Mutants of a nanobody against TerB: reading the interface one replacement at a time

The target is TerB, a tellurite resistance protein from Pleomorphomonadaceae, and the sequence used here may be one domain of it.
Target sequence: MKTPLTVHEALIYAMVTTSAADHRMKPAEFAKLRALVDLLPVFSGFAGDTMTVANACIETLDRDHGLDTILEAIDLSLPAALKETAYALAVDIAAADVEVPQEELVFLQMMEDRFLIDKLVVAAIERSARIRFRRRPA
The binder is a nanobody, a single antibody domain that reaches its target mainly through three loops, CDR1, CDR2 and CDR3.
Starting nanobody sequence: QVQLQESGGGLVQPGGSLRLSCIASGRRSGIVLMGWFRQVPGKERTFVSGITTPYDSTYYVNSVKGRFTISRDRAKNTVYLQMNSLKPEDTAVYYCAAINYKESKTYWGQGTQVTVSS

Backbone model:
Amino acid sequence: MKTPLTVHEALIYAMVTTSAADHRMKPAEFAKLRALVDLLPVFSGFAGDTMTVANACIETLDRDHGLDTILEAIDLSLPAALKETAYALAVDIAAADVEVPQEELVFLQMMEDRFLIDKLVVAAIERSARIRFRRRPA
Amino acid sequence: QVQLQESGGGLVQPGGSLRLSCIASGRRSGIVLMGWFRQVPGKERTFVSGITTPYDSTYYVNSVKGRFTISRDRAKNTVYLQMNSLKPEDTAVYYCAAINYKESKTYWGQGTQVTVSS
């Protein structure tokens, strides 16, 4: 794995790793990731290829120590304020699915704990996602 | 396929302690995290604590930090949850879990009841 990551790469890694995955992200999750990269000001000036960065993340995750390695790399590469951004992006990726697998929920808890994110910030991010991704009643 | 067996649950007074154990057997390749979830009747299972393979990085939900400690004995293939300063809200069925992240699969034990009551 390339170390250190750029800020852009670390944010993409957070989103990719959140996906409970075989060797590829689900189409809906990748579409959401791409839309966020194209939309959000934090990605301004990103000149790389989103798929290339995503594939590098997946290759790292597939190694014996992959999950720990990715969490450490993101932790070292992001300033504290952008760790909150990473968490918010990860929540949005998890919310792209109708049902969120336990593995994705565990990864979010690992980010919260590892990055020492304020409980009030976590609650606000999660609440906002629940409101924004609510499906209309049947 | 990994098989998980919990033990150590029981009835304890508020402020008391319990130590949960989870013995893993069978195929363990691909398991990146072992840990504990808990479930109150009528609610979903929620994450409590986890320990990663192979570096033993530990993770806790905020409500248990400072009170619960997760650890592993590699020789016995056993994960422990030391639960101190127990509160009535810790009352739940505690499940050992093993997560294969690559396969997107979580393996569960049968659960052990923890009841915190006077």
């Amino acid at each position: 794995m390339k170390t250190p990551l750029t800020v852009h790469e670390a944010l993409i890694y957070a989103m990719v790793t959140t996906s409970a995955a075989d060797h590829r992200m689900k189409p809906a999750e990748f579409a959401k990731l791409r839309a966020l990269v194209d939309l959000l000001p934090v990605f301004s000036g990103f000149a790389g290829d989103t798929m290339t960065v995503a594939n590098a993340c997946i290759e790292t995750l597939d190694r014996d120590h992959g999950l720990d390695t990715i969490l450490e790399a993101i932790d070292l590469s992001l300033p504290a304020a952008l760790k909150e951004t990473a968490y918010a992006l990860a929540v949005d990726i998890a919310a792209a699915d109708v049902e969120v697998p336990q593995e994705e929920l565990v990864f979010l808890q690992m980010m919260e704990d590892r990055f020492l994110i304020d409980k009030l910030v976590v609650a606000a991010i999660e609440r906002s996602a629940r409101i924004r991704f609510r499906r209309r009643p049947a | 396929q990994v098989q998980l067996q919990e033990s150590g649950g029981g009835l304890v007074q508020p402020g008391g302690s319990l130590r949960l154990s989870c013995i893993a057997s069978g195929r363990r390749s691909g398991i990146v995290l072992m840990g504990w979830f808990r479930q109150v009747p009528g609610k979903e299972r929620t994450f409590v604590s986890g320990i990663t393979t192979p570096y033993d990085s530990t993770y806790y939900v905020n409500s248990v930090k400072g009170r619960f400690t997760i650890s592993r004995d590699r020789a016995k293939n056993t994960v422990y949850l030391q639960m101190n300063s127990l509160k009535p809200e810790d009352t739940a069925v505690y499940y050992c879990a093993a997560i294969n992240y690559k396969e997107s699969k979580t393996y569960w034990g049968q659960g052990t009841q923890v009841t915190v009551s006077s």

Residues are numbered straight along each chain, not by an antibody scheme. All structures and binding outcomes here are computed, not measured, and only experiments could confirm them.

The site on TerB is mostly helical, with a few loop residues such as A21, H23 and H65. It mixes greasy side chains (L67, V106, F107, M110) with acidic ones (D68, E103, D113). In the starting model, CDR1 offers L33 to M110. CDR2 lies near H65, D68 and R114, and CDR3 reaches T17, L61 and the target's E103. Framework residues F37 and F47 pack against V106, while K65 forms a salt bridge with D113. Each mutant below is compared with the template, meaning the best design so far. At first, that is the starting nanobody.

Is the replacement Y101N favourable or unfavourable for binding? Y101 sits in CDR3. Its side chain hydrogen-bonds to the backbone of T17 and S19 and packs against T17, L61 and E103 of the target.
Prediction: Unfavourable; binding is expected to weaken, and the template stays. The mutant has no reliably modelled placement, so its new contacts cannot be read. A likely reason is that N is too small to replace the broad aromatic ring.

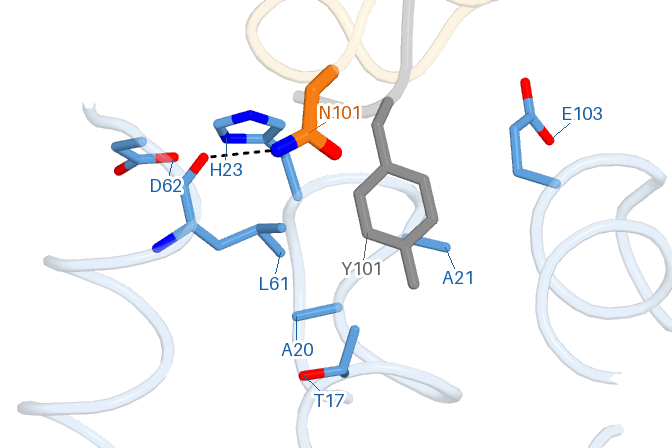
Y101N, with the old side chain in gray, the new one in orange and target residues T17, A20, A21, H23, L61, D62 and E103 in blue. The close-ups each come from a single predicted structure, whose polar contacts are dashed; the text counts only contacts that most of the models share.

Thinking about Y59W for the binder: is it worth it? Y59, in CDR2, packs against M110, D113 and R114 and hydrogen-bonds to R114.
Prediction: Probably not; binding is predicted to fall, so the template is unchanged. The model is too uncertain to show what W59 touches. W keeps an aromatic ring but lacks tyrosine's hydroxyl, and that loss may matter beside polar D113 and R114.

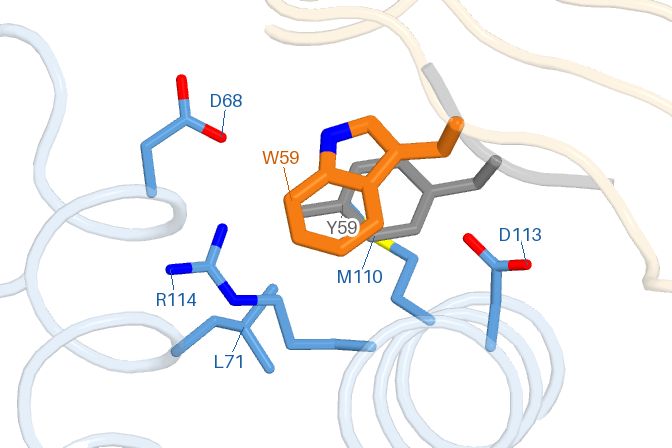
Y59W beside target residues D68, L71, M110, D113 and R114.

Does L33F bring about stronger binding than the template's? L33 is a CDR1 residue whose side chain packs against M110.
Prediction: No, binding weakens, and L33 stays. The new ring cannot be placed with confidence. F is greasy too, so the trouble may be its bulk and flat shape rather than its polarity.

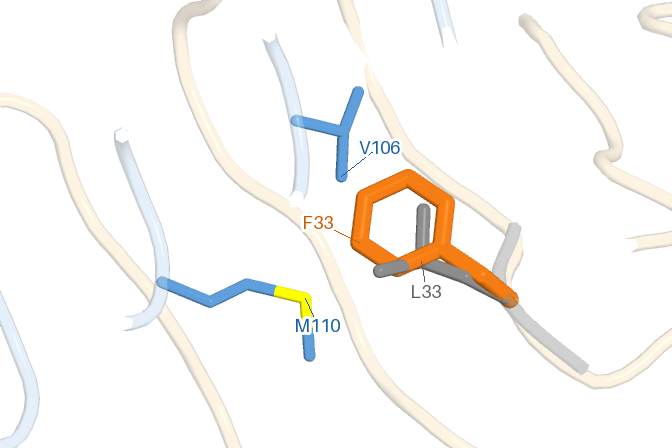
L33F beside target residues V106 and M110.

Which word suits the binding of the Y59H mutant, stronger or weaker? The template still has Y59, packed against M110, D113 and R114 and hydrogen-bonded to R114.
Prediction: Weaker, so Y59 remains. Again there is no trustworthy view of the new side chain. H has a smaller ring and no hydroxyl, so it probably covers this patch less well.

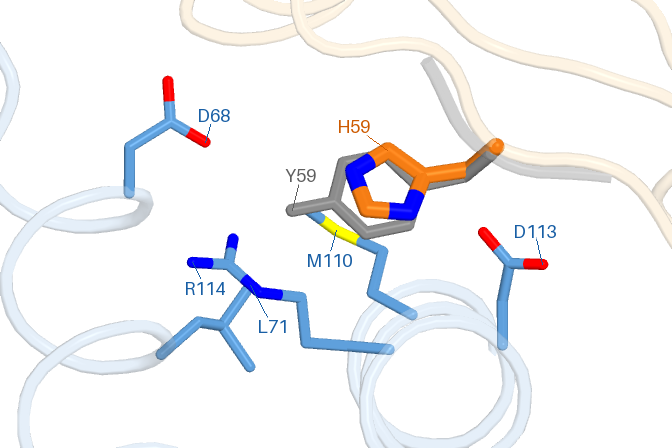
Y59H beside target residues D68, L71, M110, D113 and R114.

Is S57L favourable or unfavourable for binding? S57 lies in CDR2 and makes only slight contact with D68.
Prediction: Unfavourable, and the template does not change. The pose of L57 is unclear, so the contacts cannot explain the fall. One plausible reason is that a greasy side chain gains little next to a charged aspartate.

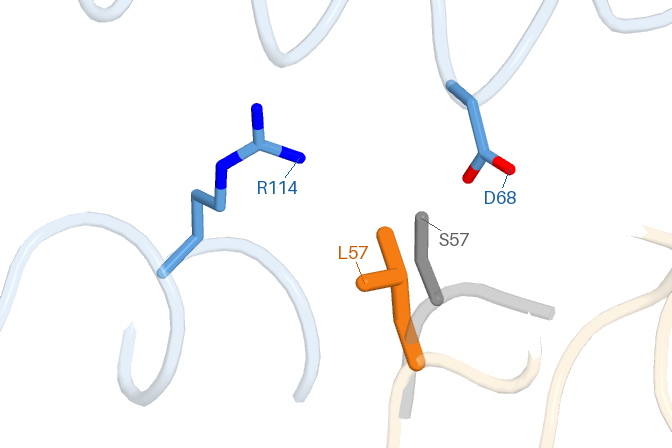
S57L beside target residues D68 and R114.

Would L33A be worth making? In the template, L33 in CDR1 packs against M110.
Prediction: Probably not; binding is predicted to drop, and L33 is kept. The model does not settle where A33 lies. Alanine is much smaller than leucine, so it likely leaves M110 poorly covered.

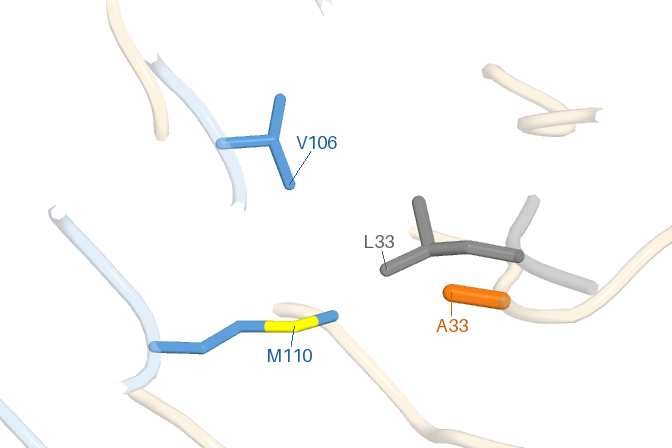
L33A beside target residues V106 and M110.

Does T53R bind more strongly than the template? T53, in CDR2, sits at the edge of the interface and only grazes D68.
Prediction: No; binding roughly matches the template, which is therefore kept. R53 has no dependable position in the model. Opposite charges attract, so R might have been expected to help near D68, but no such gain is predicted.

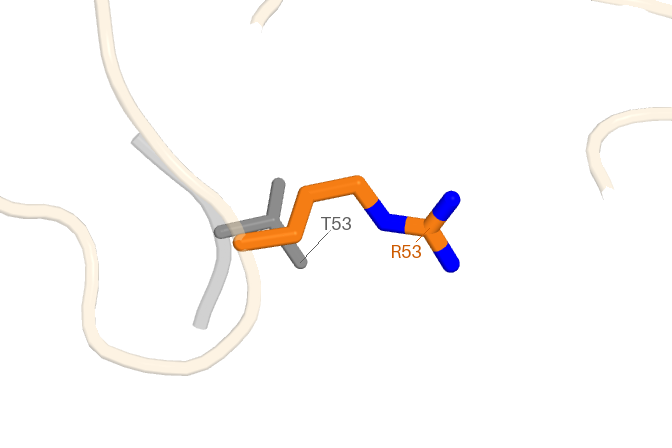
T53R, where no target residue is close enough to be drawn.

Stronger or weaker: which describes the V32F mutant? V32 is in CDR1 and has just a light touch on L67.
Prediction: Weaker, and V32 stays. No clear pose emerges for F32, so the cause is uncertain. The larger ring may simply be hard to accommodate at this lightly touching position.

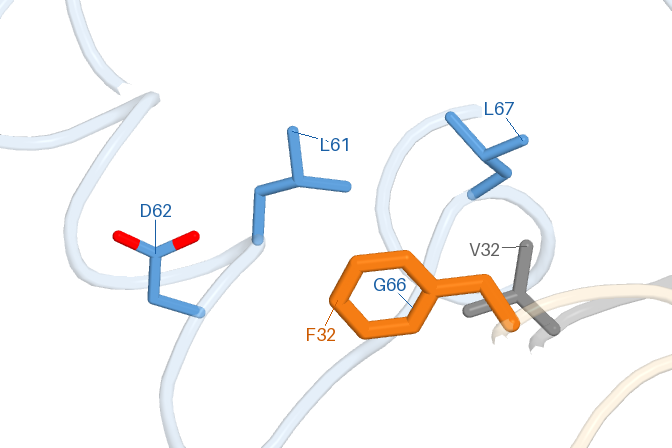
V32F beside target residues L61, D62, G66 and L67.

Is L33I favourable or unfavourable for binding? L33 of CDR1 packs against M110, and this replacement keeps the same atoms in a differently branched side chain.
Prediction: Favourable, by a large margin. The L33I mutant becomes the template. I33 now packs against both L67 and M110, and Y101 gains packing against F107. Since F and A both do worse here, the inference is that this spot wants a greasy side chain of middling size, and that its shape matters too.

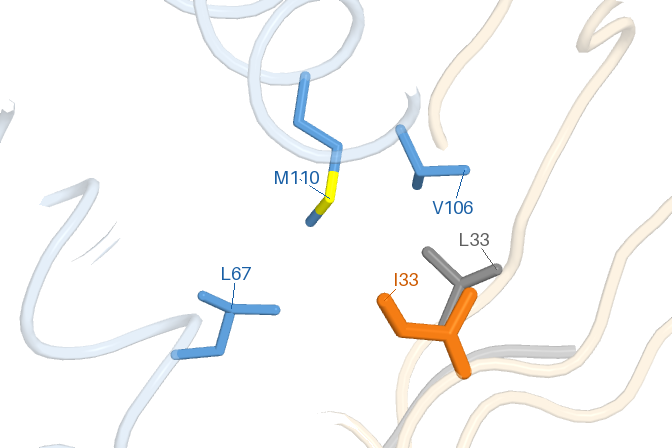
L33I beside target residues L67, V106 and M110.

How about P54G, is it worth trying? P54 is in CDR2 and packs against H65.
Prediction: Probably, yes; a large gain in binding is predicted, and the template now carries L33I and P54G. G54 itself has only slight contact with H65 and D68. Next to it, however, the backbone of Y55 now hydrogen-bonds to D68 and its side chain to T69, while Y101 loses its packing against L67. Glycine is far more flexible than proline, which may let the loop settle into these bonds.

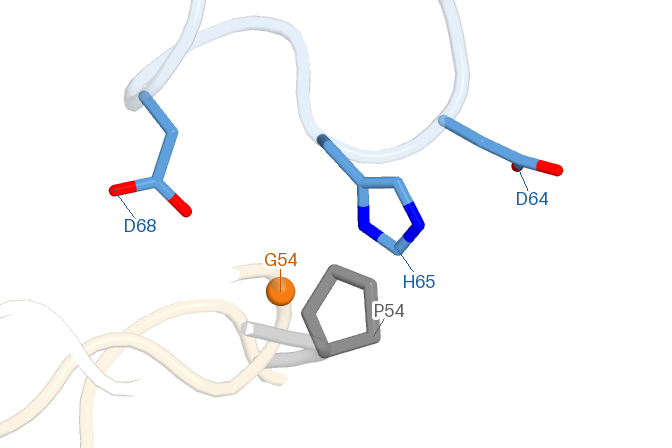
P54G beside target residues D64, H65 and D68.

Does V32D give stronger binding than the template's? V32, in CDR1, still meets L67 only lightly.
Prediction: Yes, stronger binding results, and V32D joins L33I and P54G in the template. D32 touches L67 as lightly as V32 did, so its own contacts do not explain the gain. Elsewhere, the backbone of G54 now bonds to D68, Y101 packs against L67 again, and the binder's E103 hydrogen-bonds to H23. In exchange, Y55 loses its packing against H65, S57 its hydrogen bond to D68, and I99 its packing against the target's E103. Perhaps a small polar residue simply suits this edge better than a greasy one.

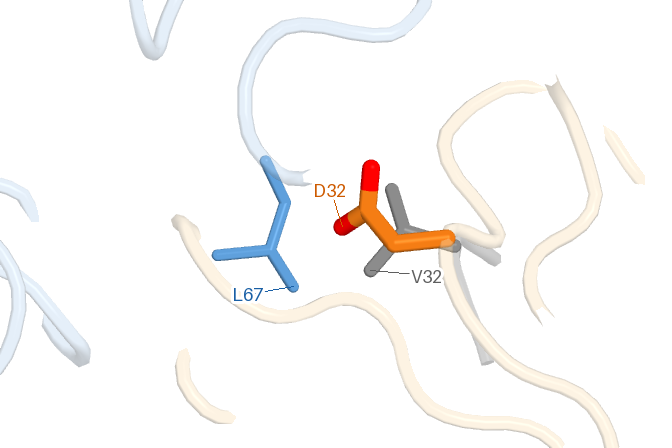
V32D beside target residue L67.

Stronger or weaker: which word fits Y59H on this newer template? Y59 still packs against M110, D113 and R114 and hydrogen-bonds to R114.
Prediction: Weaker, so Y59 is kept. This time the pose is readable. H59 packs against M110 and D113 and hydrogen-bonds to D113, but it no longer engages R114. K102 also loses its bond to the backbone of D62, and the backbone of T106 its bond to the target's E103. New contacts from R45 to Q102 and from Y55 to E72 do not make up for this. The smaller ring probably cannot serve both D113 and R114.

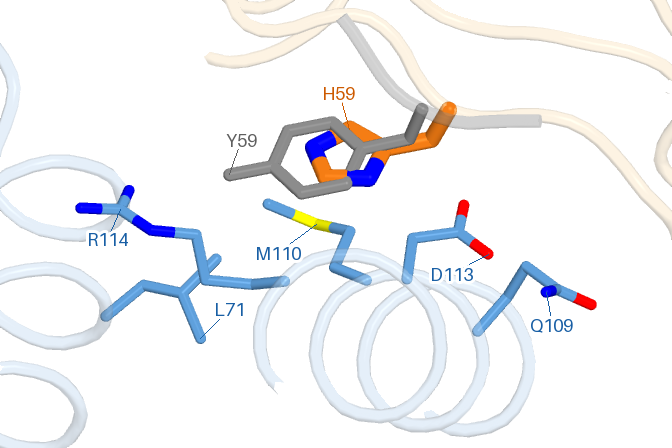
Y59H beside target residues L71, Q109, M110, D113 and R114.

Is G54K favourable or unfavourable for binding? G54, in CDR2, hydrogen-bonds to D68 through its backbone.
Prediction: Unfavourable, and G54 stays. K54 packs against H65, and T53 gains a hydrogen bond to H65, but the bond from G54 to D68 is gone, as is the one from Y55 to T69. Although K is positive and D68 negative, no salt bridge appears. The likely lesson is that a long side chain here costs more than its charge returns.

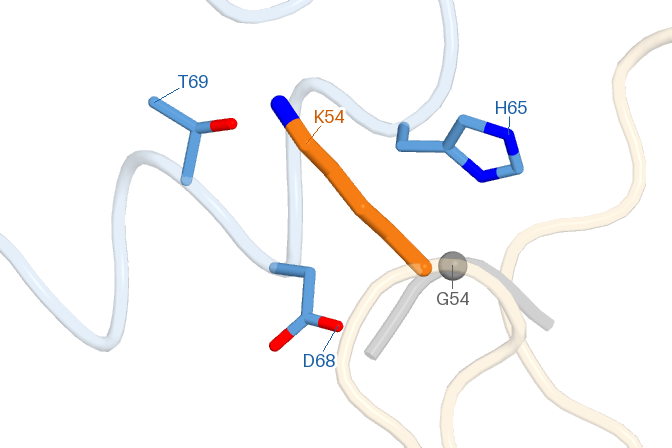
G54K beside target residues H65, D68 and T69.

Is Y101N worth considering on the current template? Y101 in CDR3 now packs against T17, A21, L61, L67, F107 and the target's E103, and its side chain hydrogen-bonds to the backbone of T17.
Prediction: Probably not; binding is predicted to fall, and Y101 remains. N101 keeps only faint contact with A21, D22, L67 and the target's E103. The binder's E103 loses its bond to H23, and S104 its bond to the target's E103. Y55 regains packing against H65 and S57 a bond to D68, but these do not compensate. N is likely too small and too polar to fill the greasy pocket Y101 occupies.

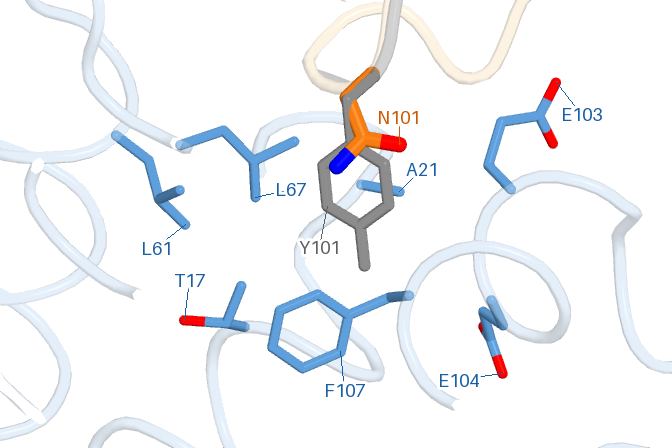
Y101N beside target residues T17, A21, L61, L67, E103, E104 and F107.

Does T52Y bring about stronger binding than the template's? T52, in CDR2, packs against D68 and hydrogen-bonds to it.
Prediction: No, binding weakens greatly, and T52 stays. Y52 does gain contacts, packing against H65, L67, D68 and M110 and bonding to the backbone of H65. Yet I33 loses L67, and the backbones of both G54 and Y55 lose their bonds to D68. The bulky ring probably displaces neighbours that were already well placed.

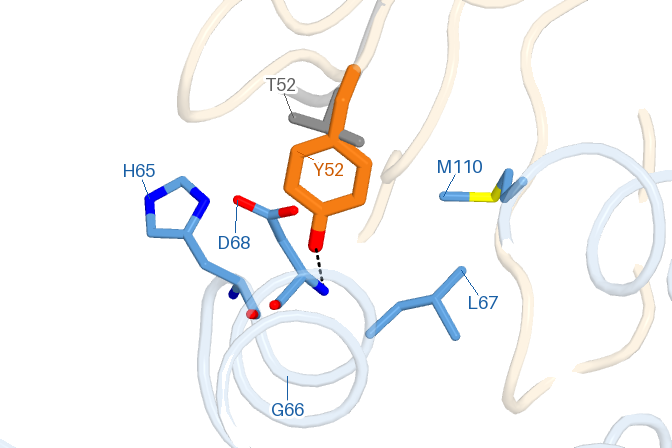
T52Y beside target residues H65, G66, L67, D68 and M110.

The overall best design is the template carrying L33I, P54G and V32D together, and it is predicted to bind far better than the starting nanobody.
Final nanobody sequence: QVQLQESGGGLVQPGGSLRLSCIASGRRSGIDIMGWFRQVPGKERTFVSGITTGYDSTYYVNSVKGRFTISRDRAKNTVYLQMNSLKPEDTAVYYCAAINYKESKTYWGQGTQVTVSS

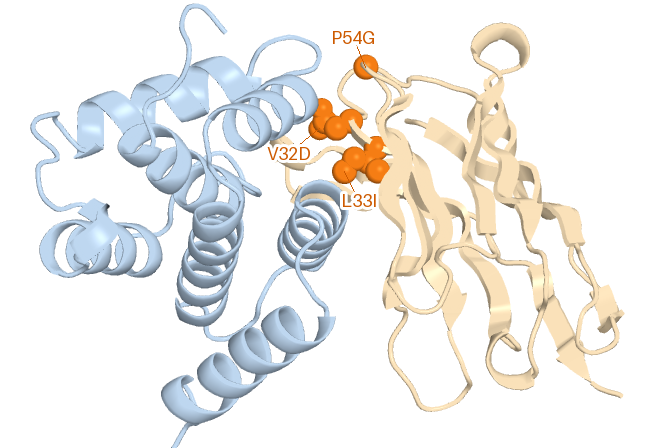
The whole final complex, with the target in pale blue, the binder in pale orange and the side chains that differ from the start shown as orange spheres.

What does this site on TerB want from a binder? The predictions favor I at position 33, where it covers L67 and M110; L is acceptable but weaker, while F and A both do worse on the starting template. They favor G at 54, in a CDR2 loop that bonds to D68 largely through its backbone, and both P and K are poorer choices there. Position 52 should stay small and polar, as T is, because a large ring disturbs its neighbours.

Two tyrosines look hard to replace. Y101 fills the pocket lined by T17, L61, L67 and F107, and N fails there on both templates tried. Y59 covers M110, D113 and R114, and neither W nor H matches it.

At the edges, the advice is more cautious. D is favored over V at 32, and F is disfavored, but the contacts do not show why. S57 is better left alone than changed to L, and R at 53 brings no expected gain. The framework contacts of F37, F47 and W108, and the salt bridge from K65 to D113, look useful in the model but were never tested by replacement. Above all, avoid judging a replacement by its own new contacts alone: T52Y gains several and is still predicted to lose badly.